# Fitting a minibinder to a Holdemania DUF3284 protein

A methionine on one strand of the target, the DUF3284 domain-containing protein from Holdemania, sits among aromatic side chains and meets both the first and third helices of our 69-residue minibinder.

Target sequence: MKHTFHLRAAKEEVFDYFIDVLLQDVLAYTGQTLSRSQLKEGFTYRKNLSSNPKKPRIATVRLTEYHYPEHYAVIYTRDDFRKRAVYDLSDEPQGCRFVMTQQQEKKLRDESGALLWTVTESAEREGKPSLMTRLRMRTVVRQLRKRPKTAVVL

Starting binder: DVRMFLRYLPVFVQASIARFFDPDGGSGPEAIRAEGRQHYEALKAAAGPGEEMAPREDFVDLYAEFVTQ

Modelled complex:
Amino acid sequence: MKHTFHLRAAKEEVFDYFIDVLLQDVLAYTGQTLSRSQLKEGFTYRKNLSSNPKKPRIATVRLTEYHYPEHYAVIYTRDDFRKRAVYDLSDEPQGCRFVMTQQQEKKLRDESGALLWTVTESAEREGKPSLMTRLRMRTVVRQLRKRPKTAVVL
Amino acid sequence: DVRMFLRYLPVFVQASIARFFDPDGGSGPEAIRAEGRQHYEALKAAAGPGEEMAPREDFVDLYAEFVTQ
């Protein structure tokens, strides 16, 4: 699943914001306060993804790639399932391009009987909102962007 | 406003990830919309001076469509 956004903001501003969200999440689930300088490739924490306290869903979260301010990737793993989230930023004349990619994988046996991580949902599938979603997202995007710049491509 | 978009997108993304790992997600369309309302009210309560909110029903519709994609 892939989403592309054209933002009227510097890539550094967008990257810093999402890293702050990640740092807040680490604090919320581990009690650990990190600075941005302590966040590096291989950093790992655990979080409960369930809202039901009687049925916890603990996943391992690993920062696998970190290249300030253009790229980072996070892998969520639980049992035989994992999801890779990738965040890419590049400059544009009036802001940045932000590409968000998600890929789903399951550990499955191949023809030789070896267990391998197998893609079950491609990262290249375009996220297409319905006509109703596109109309409503256009309204939300206009409210998010108060200035006359309108170059938004989904 | 770019800041409003940046406030909403992490909420949508985290909800979609949580749903992927919750095979017991006994939430139908109404439960998903109720989750969206809870997130909306939390974002509204955390909004600083001069921070605008999308209309609640537009936010909830977008949330539900994003997390079920």

Every structure and binding outcome here is a computer prediction, not a measurement. Each round mutates the running best, and only improvements carry forward.

## Round 1: F5W/F20W/D58W

On binder helix 1, F5 rests against target F5 and L7, and F20 against target F81, R82, K83 and Q104. On helix 3, D58 grazes target R136. The variant scores far below the start and has no reliable pose. Crowding is plausible, but no single tryptophan can be blamed.

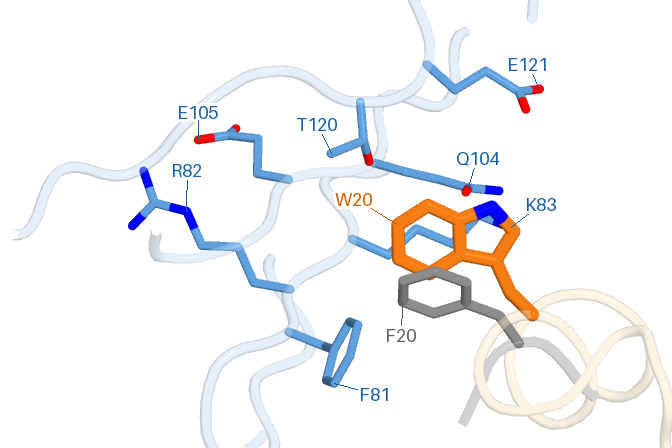
F20W overlaid on the earlier pose near target F81, K83 and Q104, with the old side chain gray, the new orange and target residues blue. Here and below, any dashes link polar atoms that lie close in one sampled model; a bond that most other predictions lack is treated as absent in the text.

## Round 2: A18R

A18, on helix 1, brushes target L49. With arginine, predicted affinity is about unchanged. The pose shifts, and R18 lies against target L49 and hydrogen-bonds to Y29, without evident benefit.

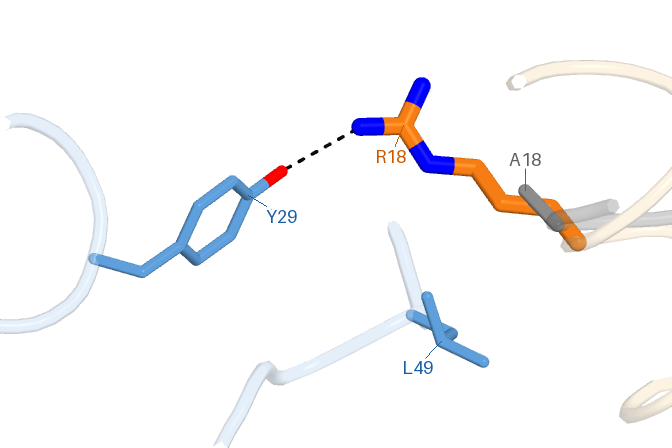
A18R beside target Y29 and L49.

## Round 3: F20M

Methionine replaces the ring lying on target F81, R82, K83 and Q104. This is predicted to impair binding severely. The binder docks differently, with M20 against target F18 and M100, suggesting that a flat ring helps hold the original arrangement.

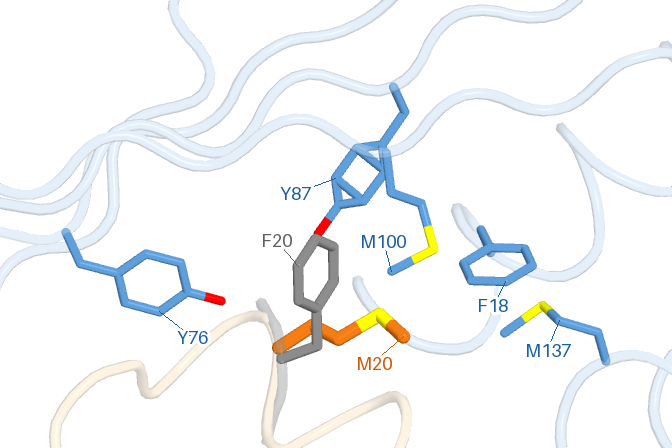
F20M near target F18 and M100, with the old binder overlaid on the new pose.

## Round 4: F5I/R7K/V11A

Along helix 1, F5 contacts target F5 and L7, R7 skims target Y17, and V11 has no steady partner. The variant underperforms in silico. In a shifted pose, I5 meets target L135, while K7 and A11 behave like their predecessors. Lost aromatic packing may matter, though no mutation is isolated.

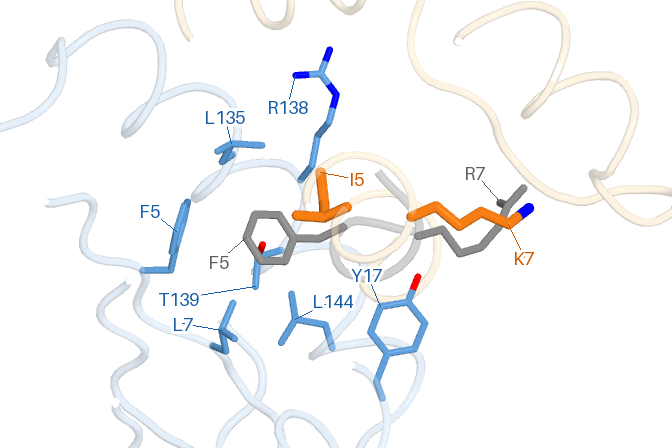
F5I and R7K with target F5, L7, Y17 and L135.

## Round 5: F5L

Leucine now replaces the binder ring beside target F5 and L7. It scores level with the running best. L5 keeps target F5 and reaches L135, while the shifted binder gains salt bridges to target R138 and R142. Aromaticity seems dispensable here.

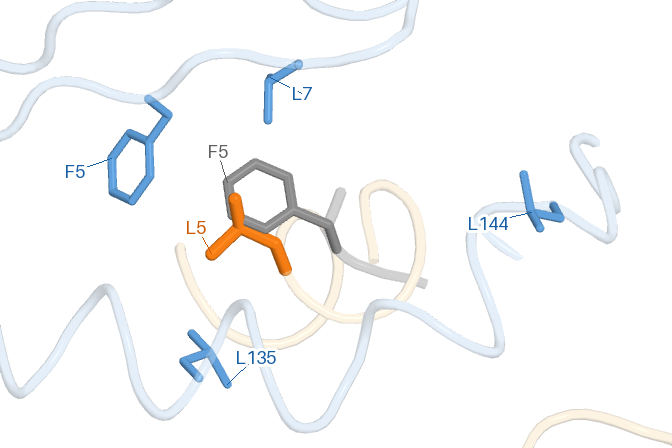
F5L among target F5, L7 and L135.

## Round 6: D1F

The binder's N-terminal aspartate touches target L144. With phenylalanine, predicted affinity decreases. F1 settles on target M132, L135, R136 and T139 as the pose shifts, perhaps drawing helix 1 away from a better fit.

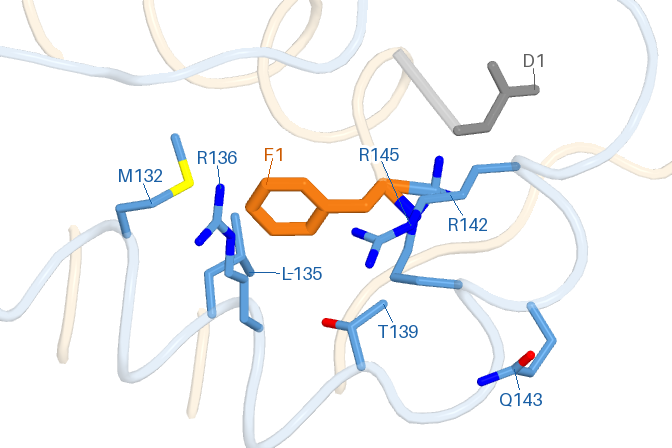
D1F near target M132, L135, R136 and T139.

## Round 7: F21E

F21, at the end of helix 1, nestles among target L49, Y76 to R78, and F81 to K83. The glutamate variant is expected to be a weaker binder. E21 only grazes target R78, F81 and Q104, and binder F5 and L6 lose contacts as the pose moves. This pocket probably prefers a nonpolar ring despite its basic residues.

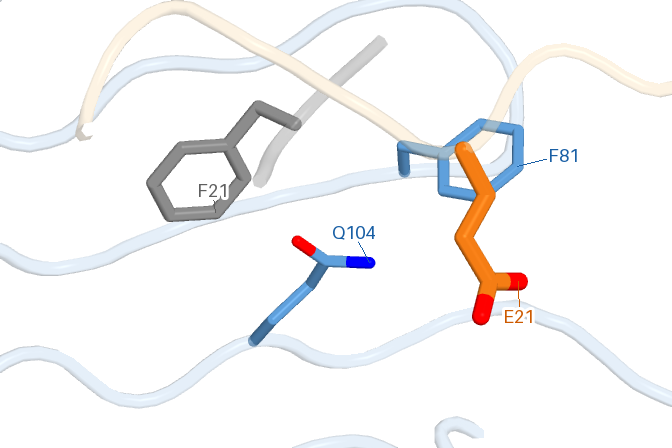
F21E near target F81 and Q104, with the old binder overlaid on the new pose.

## Round 8: P10A

P10 sits within helix 1, against target F18 and V21. Alanine is predicted to improve binding and is carried forward. A10 touches the target only lightly, and the shifted pose loses hydrogen bonds to target Y17 and K47, so contacts do not explain the gain. A likely cause is a more regular helix, since alanine supplies the backbone NH that proline lacks.

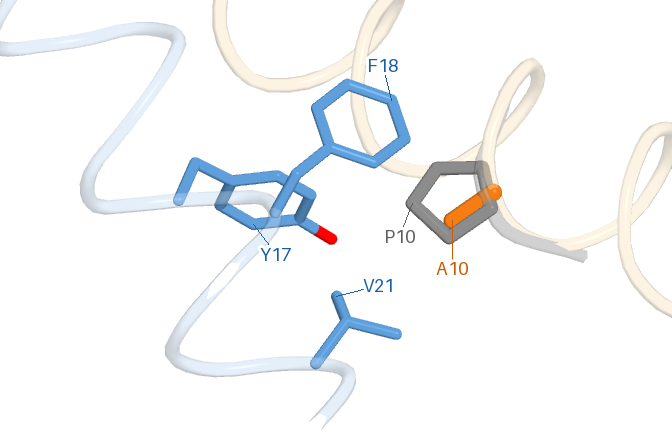
P10A beside target Y17, F18 and V21.

## Round 9: Q14E

Q14, midway along helix 1, now skims target V21 and D25. Glutamate leaves predicted affinity much the same. E14 forms a salt bridge with target K47 but approaches the negative D25, so attraction and repulsion may cancel.

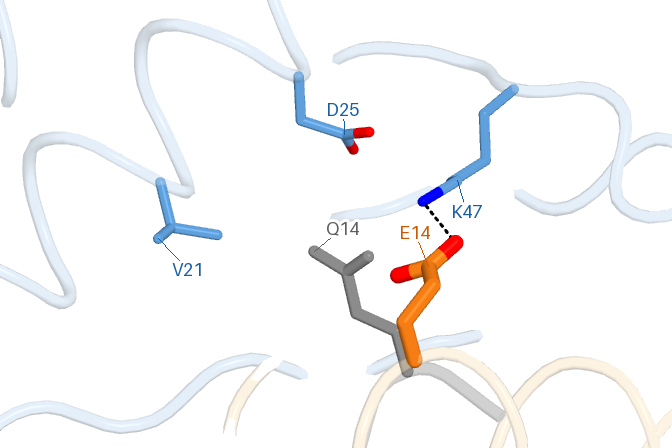
Q14E with target V21, D25 and K47.

## Round 10: D58E

In the running best, D58 forms a salt bridge with target R138. The longer acid scores about the same. E58 has no lasting target contact, which suggests that the bridge contributes little.

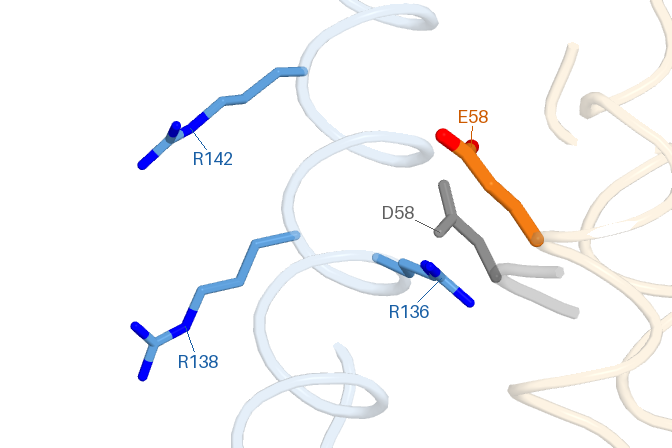
D58E near target R136, R138 and R142.

## Round 11: D61Q

D61, on helix 3, has no steady target partner. Removing its charge makes no clear difference in silico. Q61 merely brushes target R134, consistent with a peripheral position.

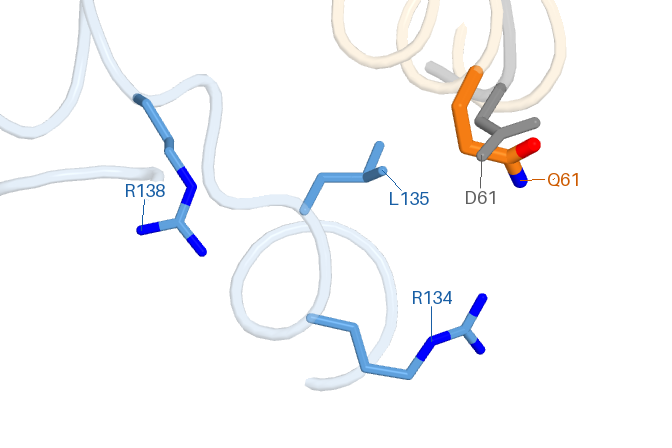
D61Q near target R134, L135 and R138.

## Round 12: D58W

Tryptophan replaces the aspartate paired with target R138. Predicted binding holds steady. W58 lies against target L135 and R138, so this edge apparently accepts bulk as readily as charge.

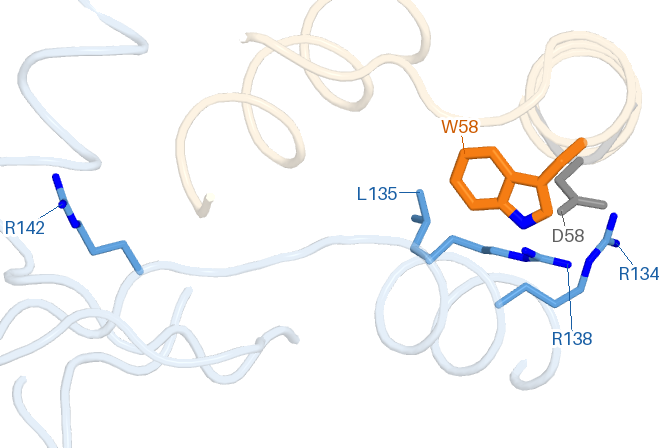
D58W beside target L135 and R138.

## Round 13: L62A

L62, on helix 3, presses against target L131 and L135. With alanine, predicted affinity increases, giving a new running best. A62 keeps both partners, while binder F12 gains target M132 and binder Q69 reaches target G127. The smaller side chain may let the helices settle together.

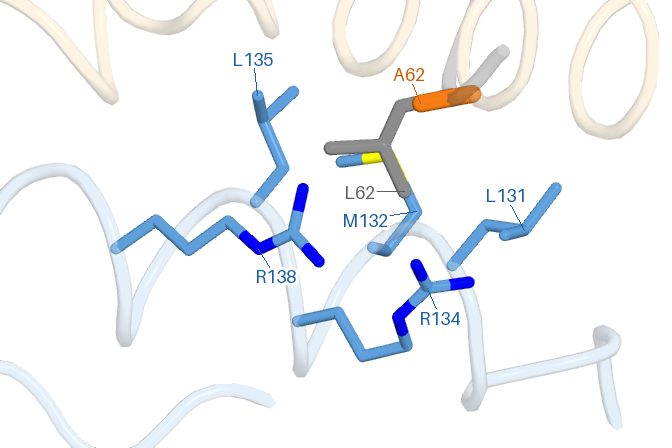
L62A with target L131, M132 and L135.

## Round 14: M4L/V13M/F20W

On helix 1, M4 touches target T139, V13 meets target M100, and F20 covers target F81 to K83 and Q104. The combination scores alongside the running best. L4 loses its contact, M13 adds target Y87 and Q102, and W20 keeps its patch and hydrogen-bonds to target Q104. Gains and losses may offset. With W20 and W58 each accommodated in later backgrounds, F5W becomes the main suspect for round 1.

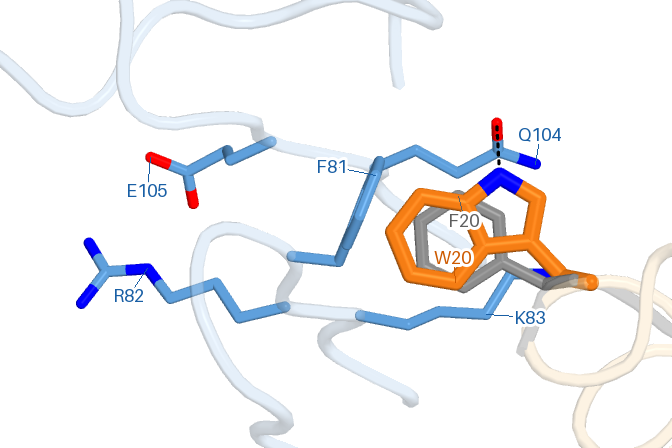
F20W against target F81, R82, K83 and Q104.

## Round 15: F66L

F66, on helix 3, spans target H3, M100 and M132. Leucine scores below the running best. L66 retains only target M132, and binder E52 and Q69 also lose contacts. The ring's reach probably helps seat the binder's C-terminal end.

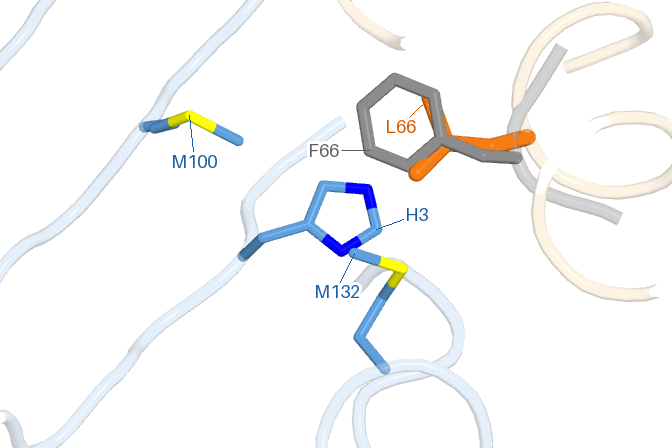
F66L among target H3, M100 and M132.

## Round 16: I17W

I17, on helix 1, leans on target Y76. The tryptophan variant is expected to be a far weaker binder. No dependable pose emerges, possibly because the indole cannot fit between the binder helix and the target strands.

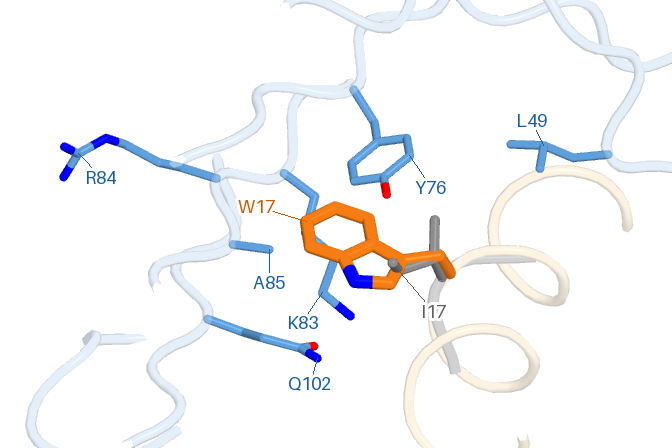
I17W overlaid on the earlier pose near target Y76, K83 and Q102.

## Round 17: F20Y

Tyrosine adds a hydroxyl to the ring on target F81 to K83 and Q104. Predicted affinity hardly moves. Y20 preserves that packing and hydrogen-bonds to the backbone of target R82 and E105, perhaps just repaying the cost of taking its hydroxyl out of water.

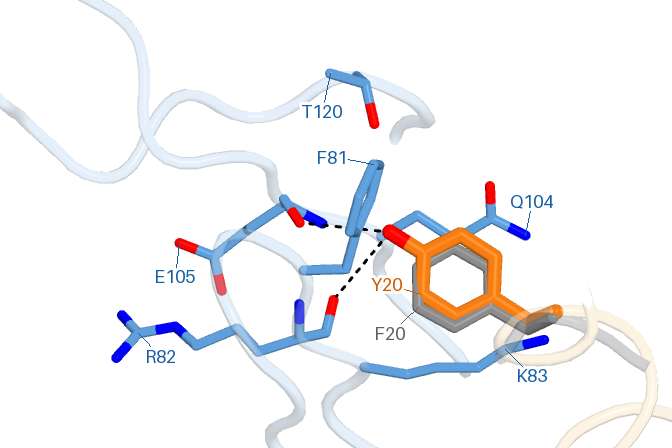
F20Y with target F81, R82, Q104 and E105.

## Round 18: V13E/Q14E/A18R

V13 contacts target M100, Q14 now hydrogen-bonds to target K47, and A18 rests on target L49. The variant outperforms the running best in silico, and all three mutations are kept.

E13 stays against target M100 and hydrogen-bonds to Y87 and Q102. E14 pairs with target K47, still near D25. R18 hydrogen-bonds to target Y29 and the backbone of N48 and L49, despite the nearby positive K47. Q14E and A18R were each neutral in earlier backgrounds, so the gain could reflect V13E or cooperation among the three. No variant separates these explanations.

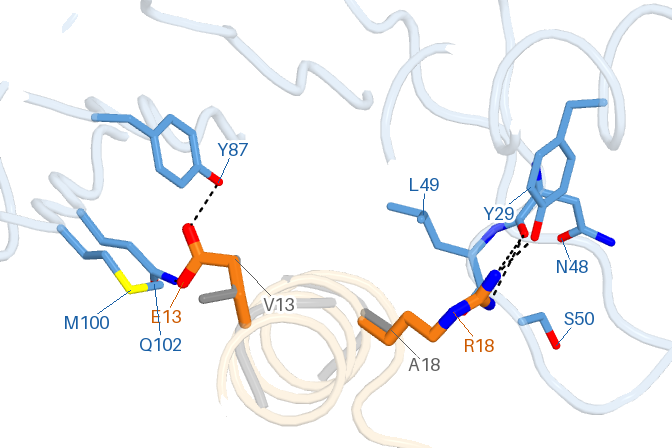
V13E and A18R with target Y29, N48, L49, Y87, M100 and Q102.

## Round 19: L6S

L6, early in helix 1, lies against target V14 and Y17. Serine is predicted to impair binding. S6 keeps only target Y17, and is probably too small and polar to cover this hydrophobic patch.

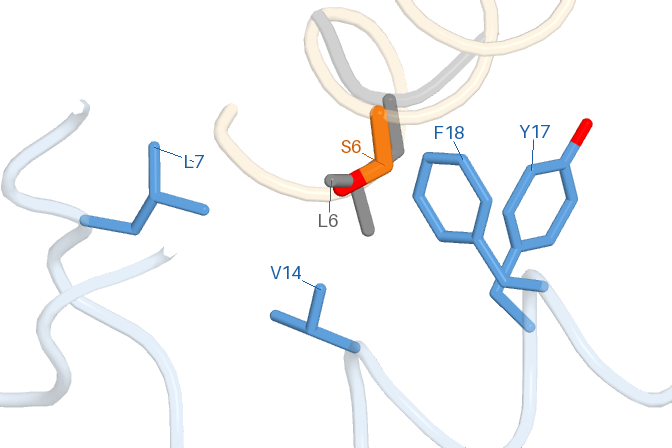
L6S beside target V14, Y17 and F18.

## The final design

The overall best comes from round 18. It carries P10A/V13E/Q14E/A18R/L62A and scores far above the start, with a confidently modelled interface.

Final binder: DVRMFLRYLAVFEEASIRRFFDPDGGSGPEAIRAEGRQHYEALKAAAGPGEEMAPREDFVDAYAEFVTQ

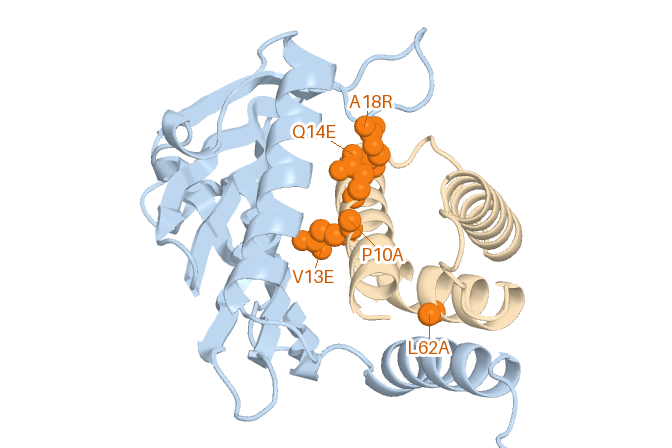
The final complex, with the target pale blue, the binder pale orange and side chains that differ from the start as orange spheres.

## What this target wants

The predictions favor an interface carried by binder helix 1. It needs an aromatic ring at 20 and phenylalanine at 21 against the target strands around F81, a moderate hydrophobe such as isoleucine at 17, leucine at 6, and phenylalanine or leucine at 5. Alanine is preferred at 10, and E13, E14 and R18 are favored as a set that reaches polar target groups.

On binder helix 3, the predictions favor a small residue at 62 and phenylalanine at 66, while 58 and 61 tolerate change. They argue against proline at 10, large rings at 1 and 17 (and possibly tryptophan at 5), methionine at 20, serine at 6 and glutamate at 21. Extra contacts alone do not reliably raise predicted affinity.